The target is the small ribosomal subunit protein bS6 from Cyanophyceae.

Target sequence: MTVALKPFYETMYILRPDLGEELTQQAIEKFKTTLGDLGGEEIQVLNRGRRRLAYPIRKFSDGIYIQLNYYGGSNTVTAFERAMRLSEDVMRYLTIAQEPPEPIPGAEPLDIATPE

Starting minibinder sequence: QSSPRREKFLEFAEYLLGGDPERARQSPAEKIAIYREYLREEREYLSPDSVAGIEEEIRKLEAAQ

All structures and binding outcomes here were computed, and none was measured in an experiment.

The first variant changed the binder's arginine 6 to glutamate, tyrosine 38 to leucine and tyrosine 45 to methionine. Arg6 had formed a salt bridge with the target's Glu10, Tyr38 had grazed its Ile96, and Tyr45 had rested on Ile96 while bonding backbone to backbone with Ala97. Against the starting design, the predicted outcome was a large loss. Met45 kept both contacts, but Glu6 and Leu38 made no steady ones. Repulsion from Glu10 may have contributed, though no single replacement could be blamed.

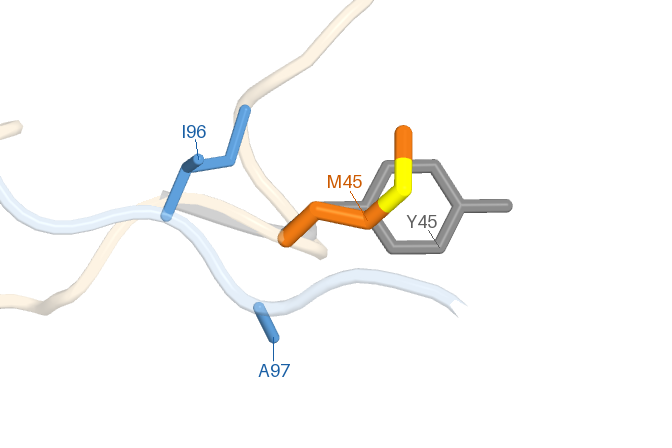
Tyrosine 45 to methionine beside Ile96 and Ala97, with the old side chain gray, the new one orange and target residues blue. Throughout, dashed lines are the polar contacts of just the one model drawn; some don't hold up in repeat predictions, and the text doesn't count them.

Changing only arginine 6 to leucine also removed the partner of the target's Glu10. Predicted binding was worse. Leu6 lay against Glu10 and Gln98, probably a poor setting for a greasy side chain.

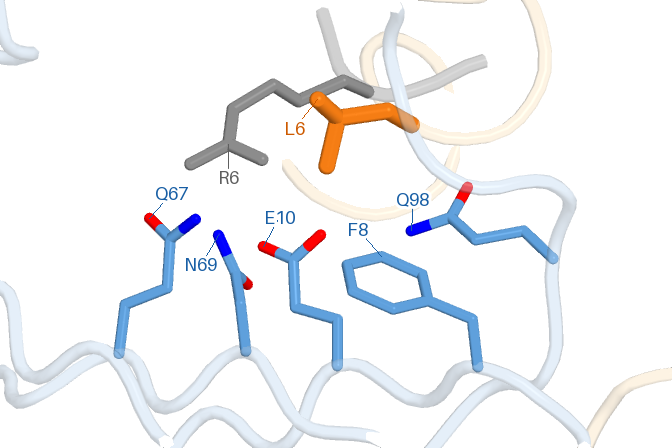
Arginine 6 to leucine near the target's Glu10 and Gln98.

Next came arginine 6 to serine, serine 47 to threonine and serine 50 to asparagine. Ser47 had hydrogen-bonded to the target's Glu81 and Thr95 backbone, while Ser50 had touched Leu94 and bonded to that same backbone. This binder was predicted to fall far short of the starting design. It found no reliable placement, leaving no contacts to interpret.

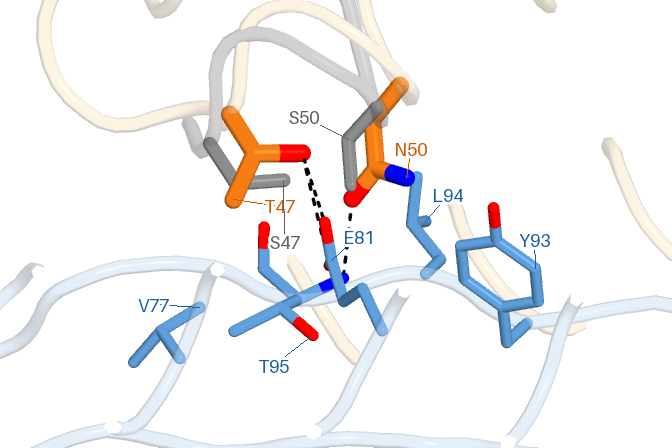
Serine 50 to asparagine and serine 47 to threonine near the target's Glu81, Leu94 and Thr95.

Serine 47 to threonine was then tried alone, at the loop position linking the target's Glu81 and Thr95. The computed consequence was preserved binding. Threonine, which also carries a hydroxyl, kept both hydrogen bonds, so it probably had not caused the previous loss by itself.

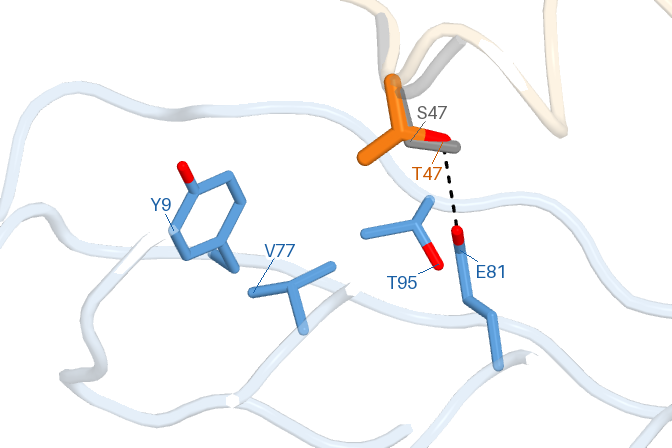
Serine 47 to threonine beside the target's Glu81 and Thr95.

Another variant combined arginine 6 to glutamine, aspartate 49 to glutamate and glutamate 57 to threonine. The old residues had formed salt bridges with the target's Glu10, Arg85 and Arg92, respectively. Expected affinity was compromised. Glu49 held on to Arg85, but Gln6 turned to Gln98, and Thr57 offered Arg92 a neutral hydrogen bond. Giving up two charge pairs may have been the cost.

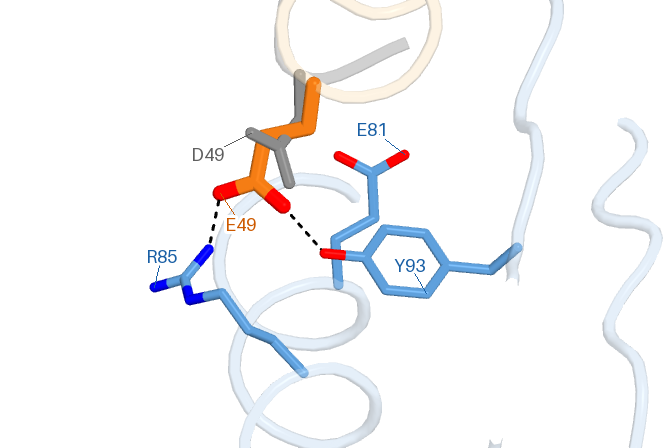
Aspartate 49 to glutamate near the target's Glu81, Arg85 and Tyr93.

The binder's first helix then received phenylalanine 9 to threonine, alanine 13 to tryptophan and leucine 17 to phenylalanine. Phe9 had covered the target's Glu10, Met12, Leu94 and Ile96, Ala13 had brushed Met12 and Leu94, and Leu17 had met Ile14 and Tyr65. Modelled binding was impaired. The new rings reached more of the target, but Thr9 retained only Ile96. Perhaps the added bulk could not make up for Phe9.

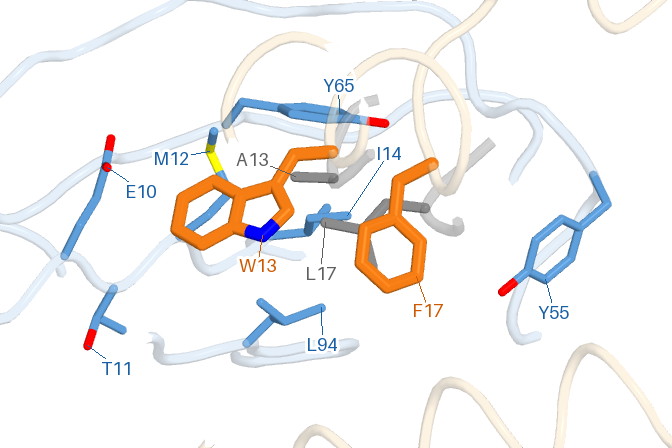
Leucine 17 to phenylalanine and alanine 13 to tryptophan near the target's Met12, Ile14, Tyr65 and Leu94.

Leucine 46 to tyrosine enlarged a binder loop residue that sat on the target's Ile96. The predicted result was a large loss. Tyr46 also reached Leu94, but the binder's Glu57 lost its salt bridge to Arg92. The ring may have nudged the following helix out of position.

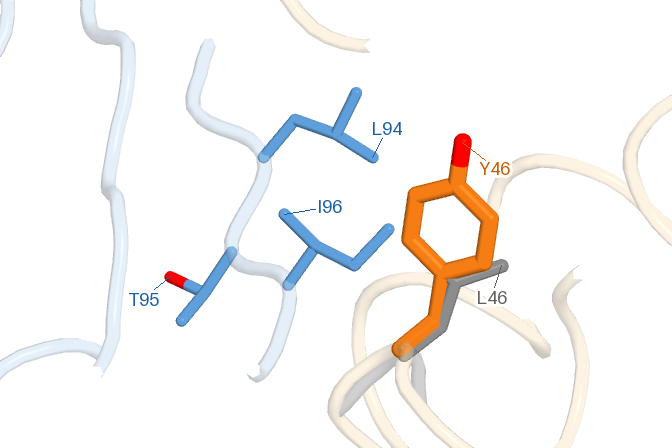
Leucine 46 to tyrosine beside the target's Leu94, Thr95 and Ile96.

Serine 50 to aspartate put a charge where the binder met the target's Leu94 and Thr95 backbone. Predicted binding was far worse, and no dependable complex emerged. A carboxylate was probably hard to bury here, close to the target's acidic Glu81.

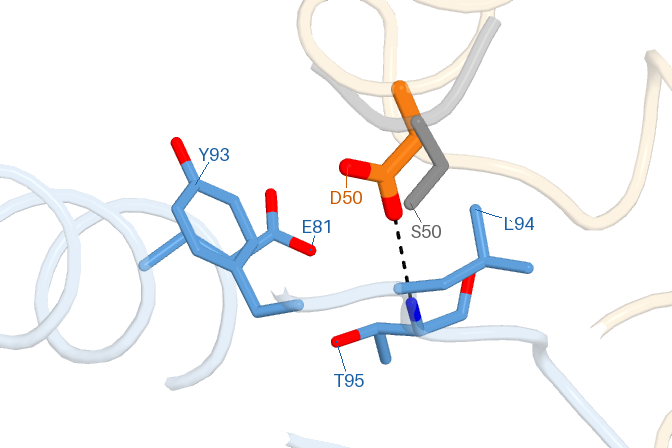
Serine 50 to aspartate near the target's Glu81, Leu94 and Thr95.

The next variant brought leucine 10 to arginine, leucine 16 to phenylalanine and glycine 53 to aspartate. Leu10 had skimmed the target's Glu10, Met12 and Gln67, Leu16 had touched Leu94, and Gly53 had lacked a steady partner. This binder was predicted to outbind the starting design, and it became the best design so far. Arg10 paired with Glu10, despite the target's nearby Arg48. Phe16 spread over Leu94 and Arg92, and Asp53 formed a salt bridge with Arg92. Matching charges and a broader hydrophobic contact plausibly helped, but their shares could not be separated.

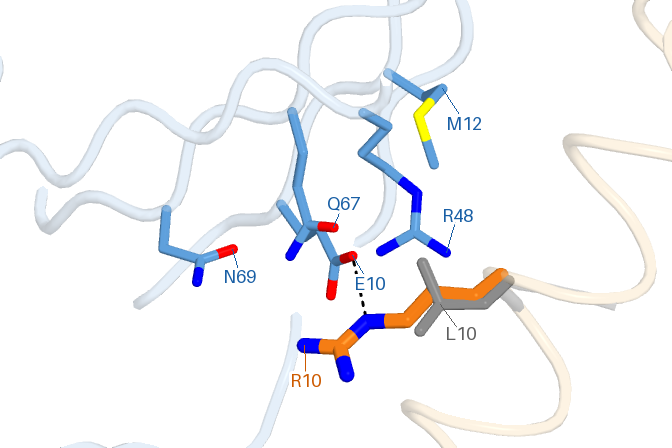
Leucine 10 to arginine near the target's Glu10, Met12 and Arg48.

On that design, lysine 31 to isoleucine altered a third-helix residue with no steady target contact. The computed consequence was strengthened binding, and the replacement was carried forward in the best design so far. Ile31 made no steady contact either, so the contacts did not explain the gain.

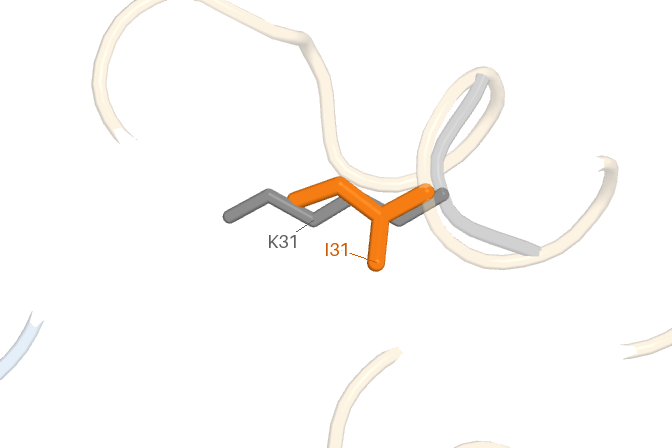
Lysine 31 to isoleucine, with no target residue close enough to draw.

Arginine 6 to tyrosine, alanine 24 to leucine and serine 50 to histidine followed. Arg6 had by then settled on the target's Gln98, Ala24 on Ala54, and Ser50 remained at Leu94 and Thr95. Expected affinity was severely compromised. The binder shifted: Tyr6 and His50 found new partners, but Leu24 lost Ala54, and Phe9 left Glu10 and Leu94. Larger side chains had probably disrupted a close fit.

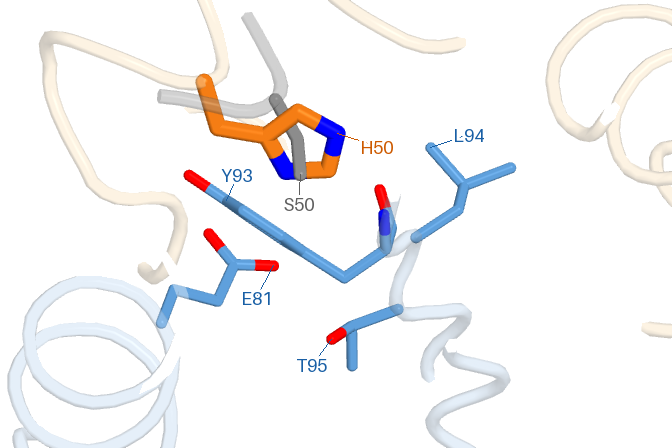
Serine 50 to histidine near the target's Glu81, Tyr93 and Leu94, with the old binder laid onto the new pose.

Another variant joined glutamine 1 to proline, arginine 5 to methionine and aspartate 53 to glutamate. Gln1 had made no steady contact, Arg5 had grazed the target's Gln98 and Glu99, and Asp53 had paired with Arg92. Modelled binding was impaired. Met5 reached Ile96, but the longer Glu53 only brushed Arg92, making the lost salt bridge a possible cause.

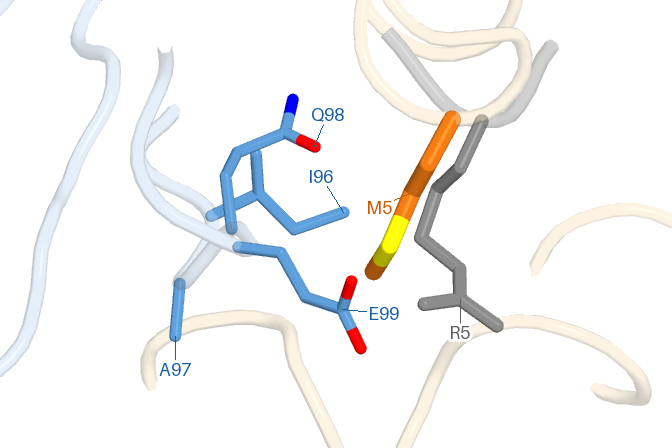
Arginine 5 to methionine near the target's Ile96, Gln98 and Glu99.

Arginine 6 to serine shortened the side chain resting on the target's Gln98. Against the best design so far, the predicted outcome was a wash. Ser6 hydrogen-bonded to Glu10, suggesting that a small polar residue sufficed here, at least on this design.

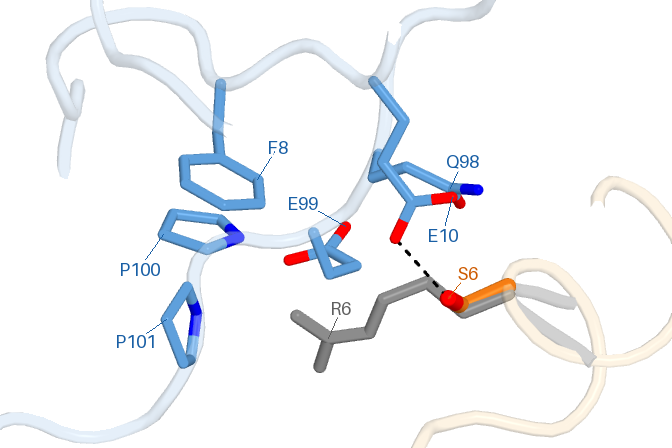
Arginine 6 to serine near the target's Glu10 and Gln98.

Serine 50 to aspartate was revisited on the best design so far, where the serine still met the target's Leu94 and Thr95. Predicted binding was far worse. Asp50 kept those contacts but sat near Glu81, and the binder's Ser47 and Asp49 lost hydrogen bonds to Thr95 and Tyr93. Repulsion likely unsettled this whole stretch.

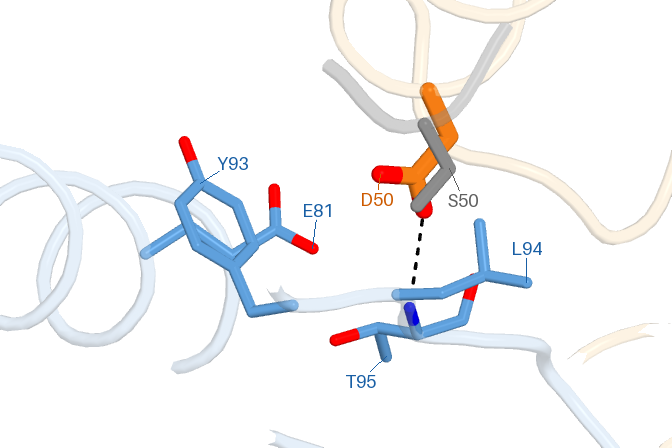
Serine 50 to aspartate beside the target's Glu81, Tyr93, Leu94 and Thr95.

Serine 50 to alanine removed the hydroxyl from that same spot beside the target's Leu94 and Thr95. This binder was predicted to roughly match the best design so far. Ala50 kept Leu94 without the hydrogen bond to Thr95, so being small and uncharged apparently mattered more than that bond.

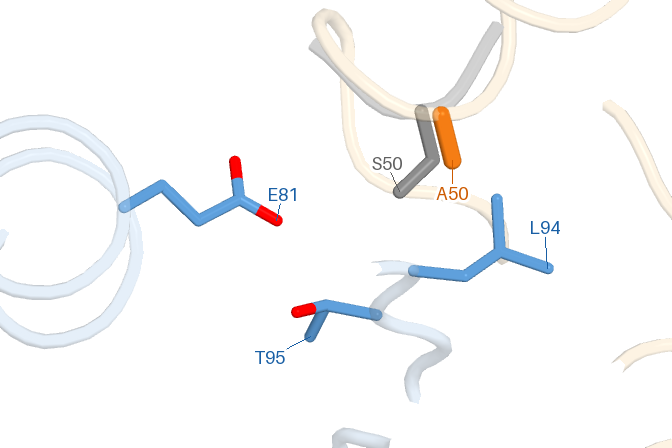
Serine 50 to alanine near the target's Glu81, Leu94 and Thr95.

Aspartate 49 to leucine replaced a residue that paired with the target's Arg85 and hydrogen-bonded to Tyr93, close to Glu81. The computed consequence was weakened binding. Leu49 merely leaned on Glu81. The two lost polar links were probably worth more than any relief from repulsion.

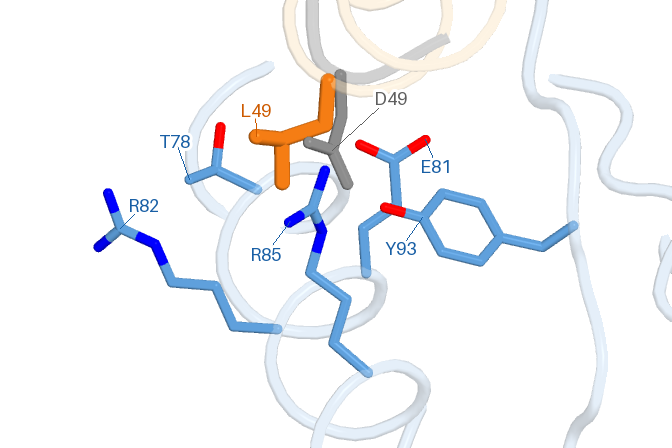
Aspartate 49 to leucine near the target's Glu81, Arg85 and Tyr93.

Tyrosine 45 to histidine changed the ring lying on the target's Ile96, at the residue whose backbone bonded to Ala97. Expected affinity was conserved. His45 kept both interactions, suggesting that neither needed tyrosine specifically.

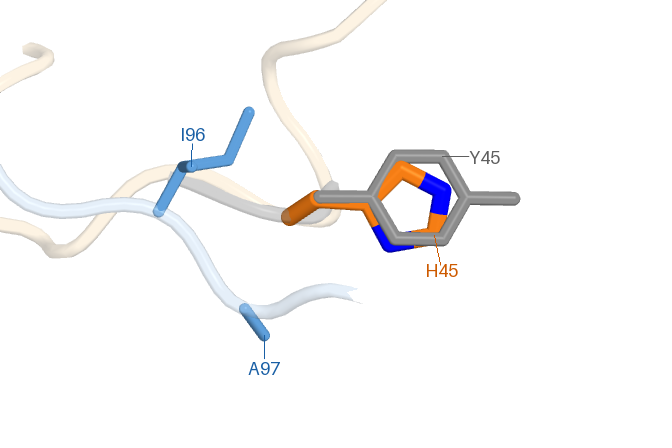
Tyrosine 45 to histidine beside the target's Ile96 and Ala97.

The best design overall carried leucine 10 to arginine, leucine 16 to phenylalanine, lysine 31 to isoleucine and glycine 53 to aspartate. It was predicted to bind far better than the starting design, with a confidently modelled interface.

Final sequence: QSSPRREKFREFAEYFLGGDPERARQSPAEIIAIYREYLREEREYLSPDSVADIEEEIRKLEAAQ

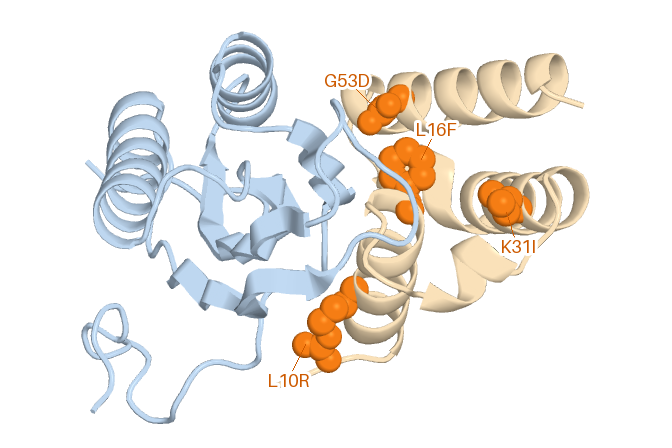
The final complex, with the target pale blue, the binder pale orange and side chains that differ from the start as orange spheres.

The predictions favor a binder that covers the target's exposed strands, at Met12, Ile14, Leu94 and Ile96, with hydrophobic side chains. Phe9, Phe16, Leu17 and Leu46 supplied much of that cover. Binder positions 45 and 47 added backbone hydrogen bonds to Ala97 and Thr95, accepting tyrosine or histidine at 45 and serine or threonine at 47.

Around that patch, the predictions favor acidic residues facing the target's arginines: Asp49 at Arg85 and, on evidence from combined replacements, Asp53 at Arg92. Position 6 did best with arginine or serine. Arg10 and Ile31 belonged to improved variants, but their roles stayed uncertain, and Arg10 no longer paired with Glu10 in the final complex.

Above all, the predictions favor a small, uncharged serine or alanine at binder position 50. They argue against aspartate and probably bulk there, against tyrosine at 46, and against leucine at the polar positions 6 and 49.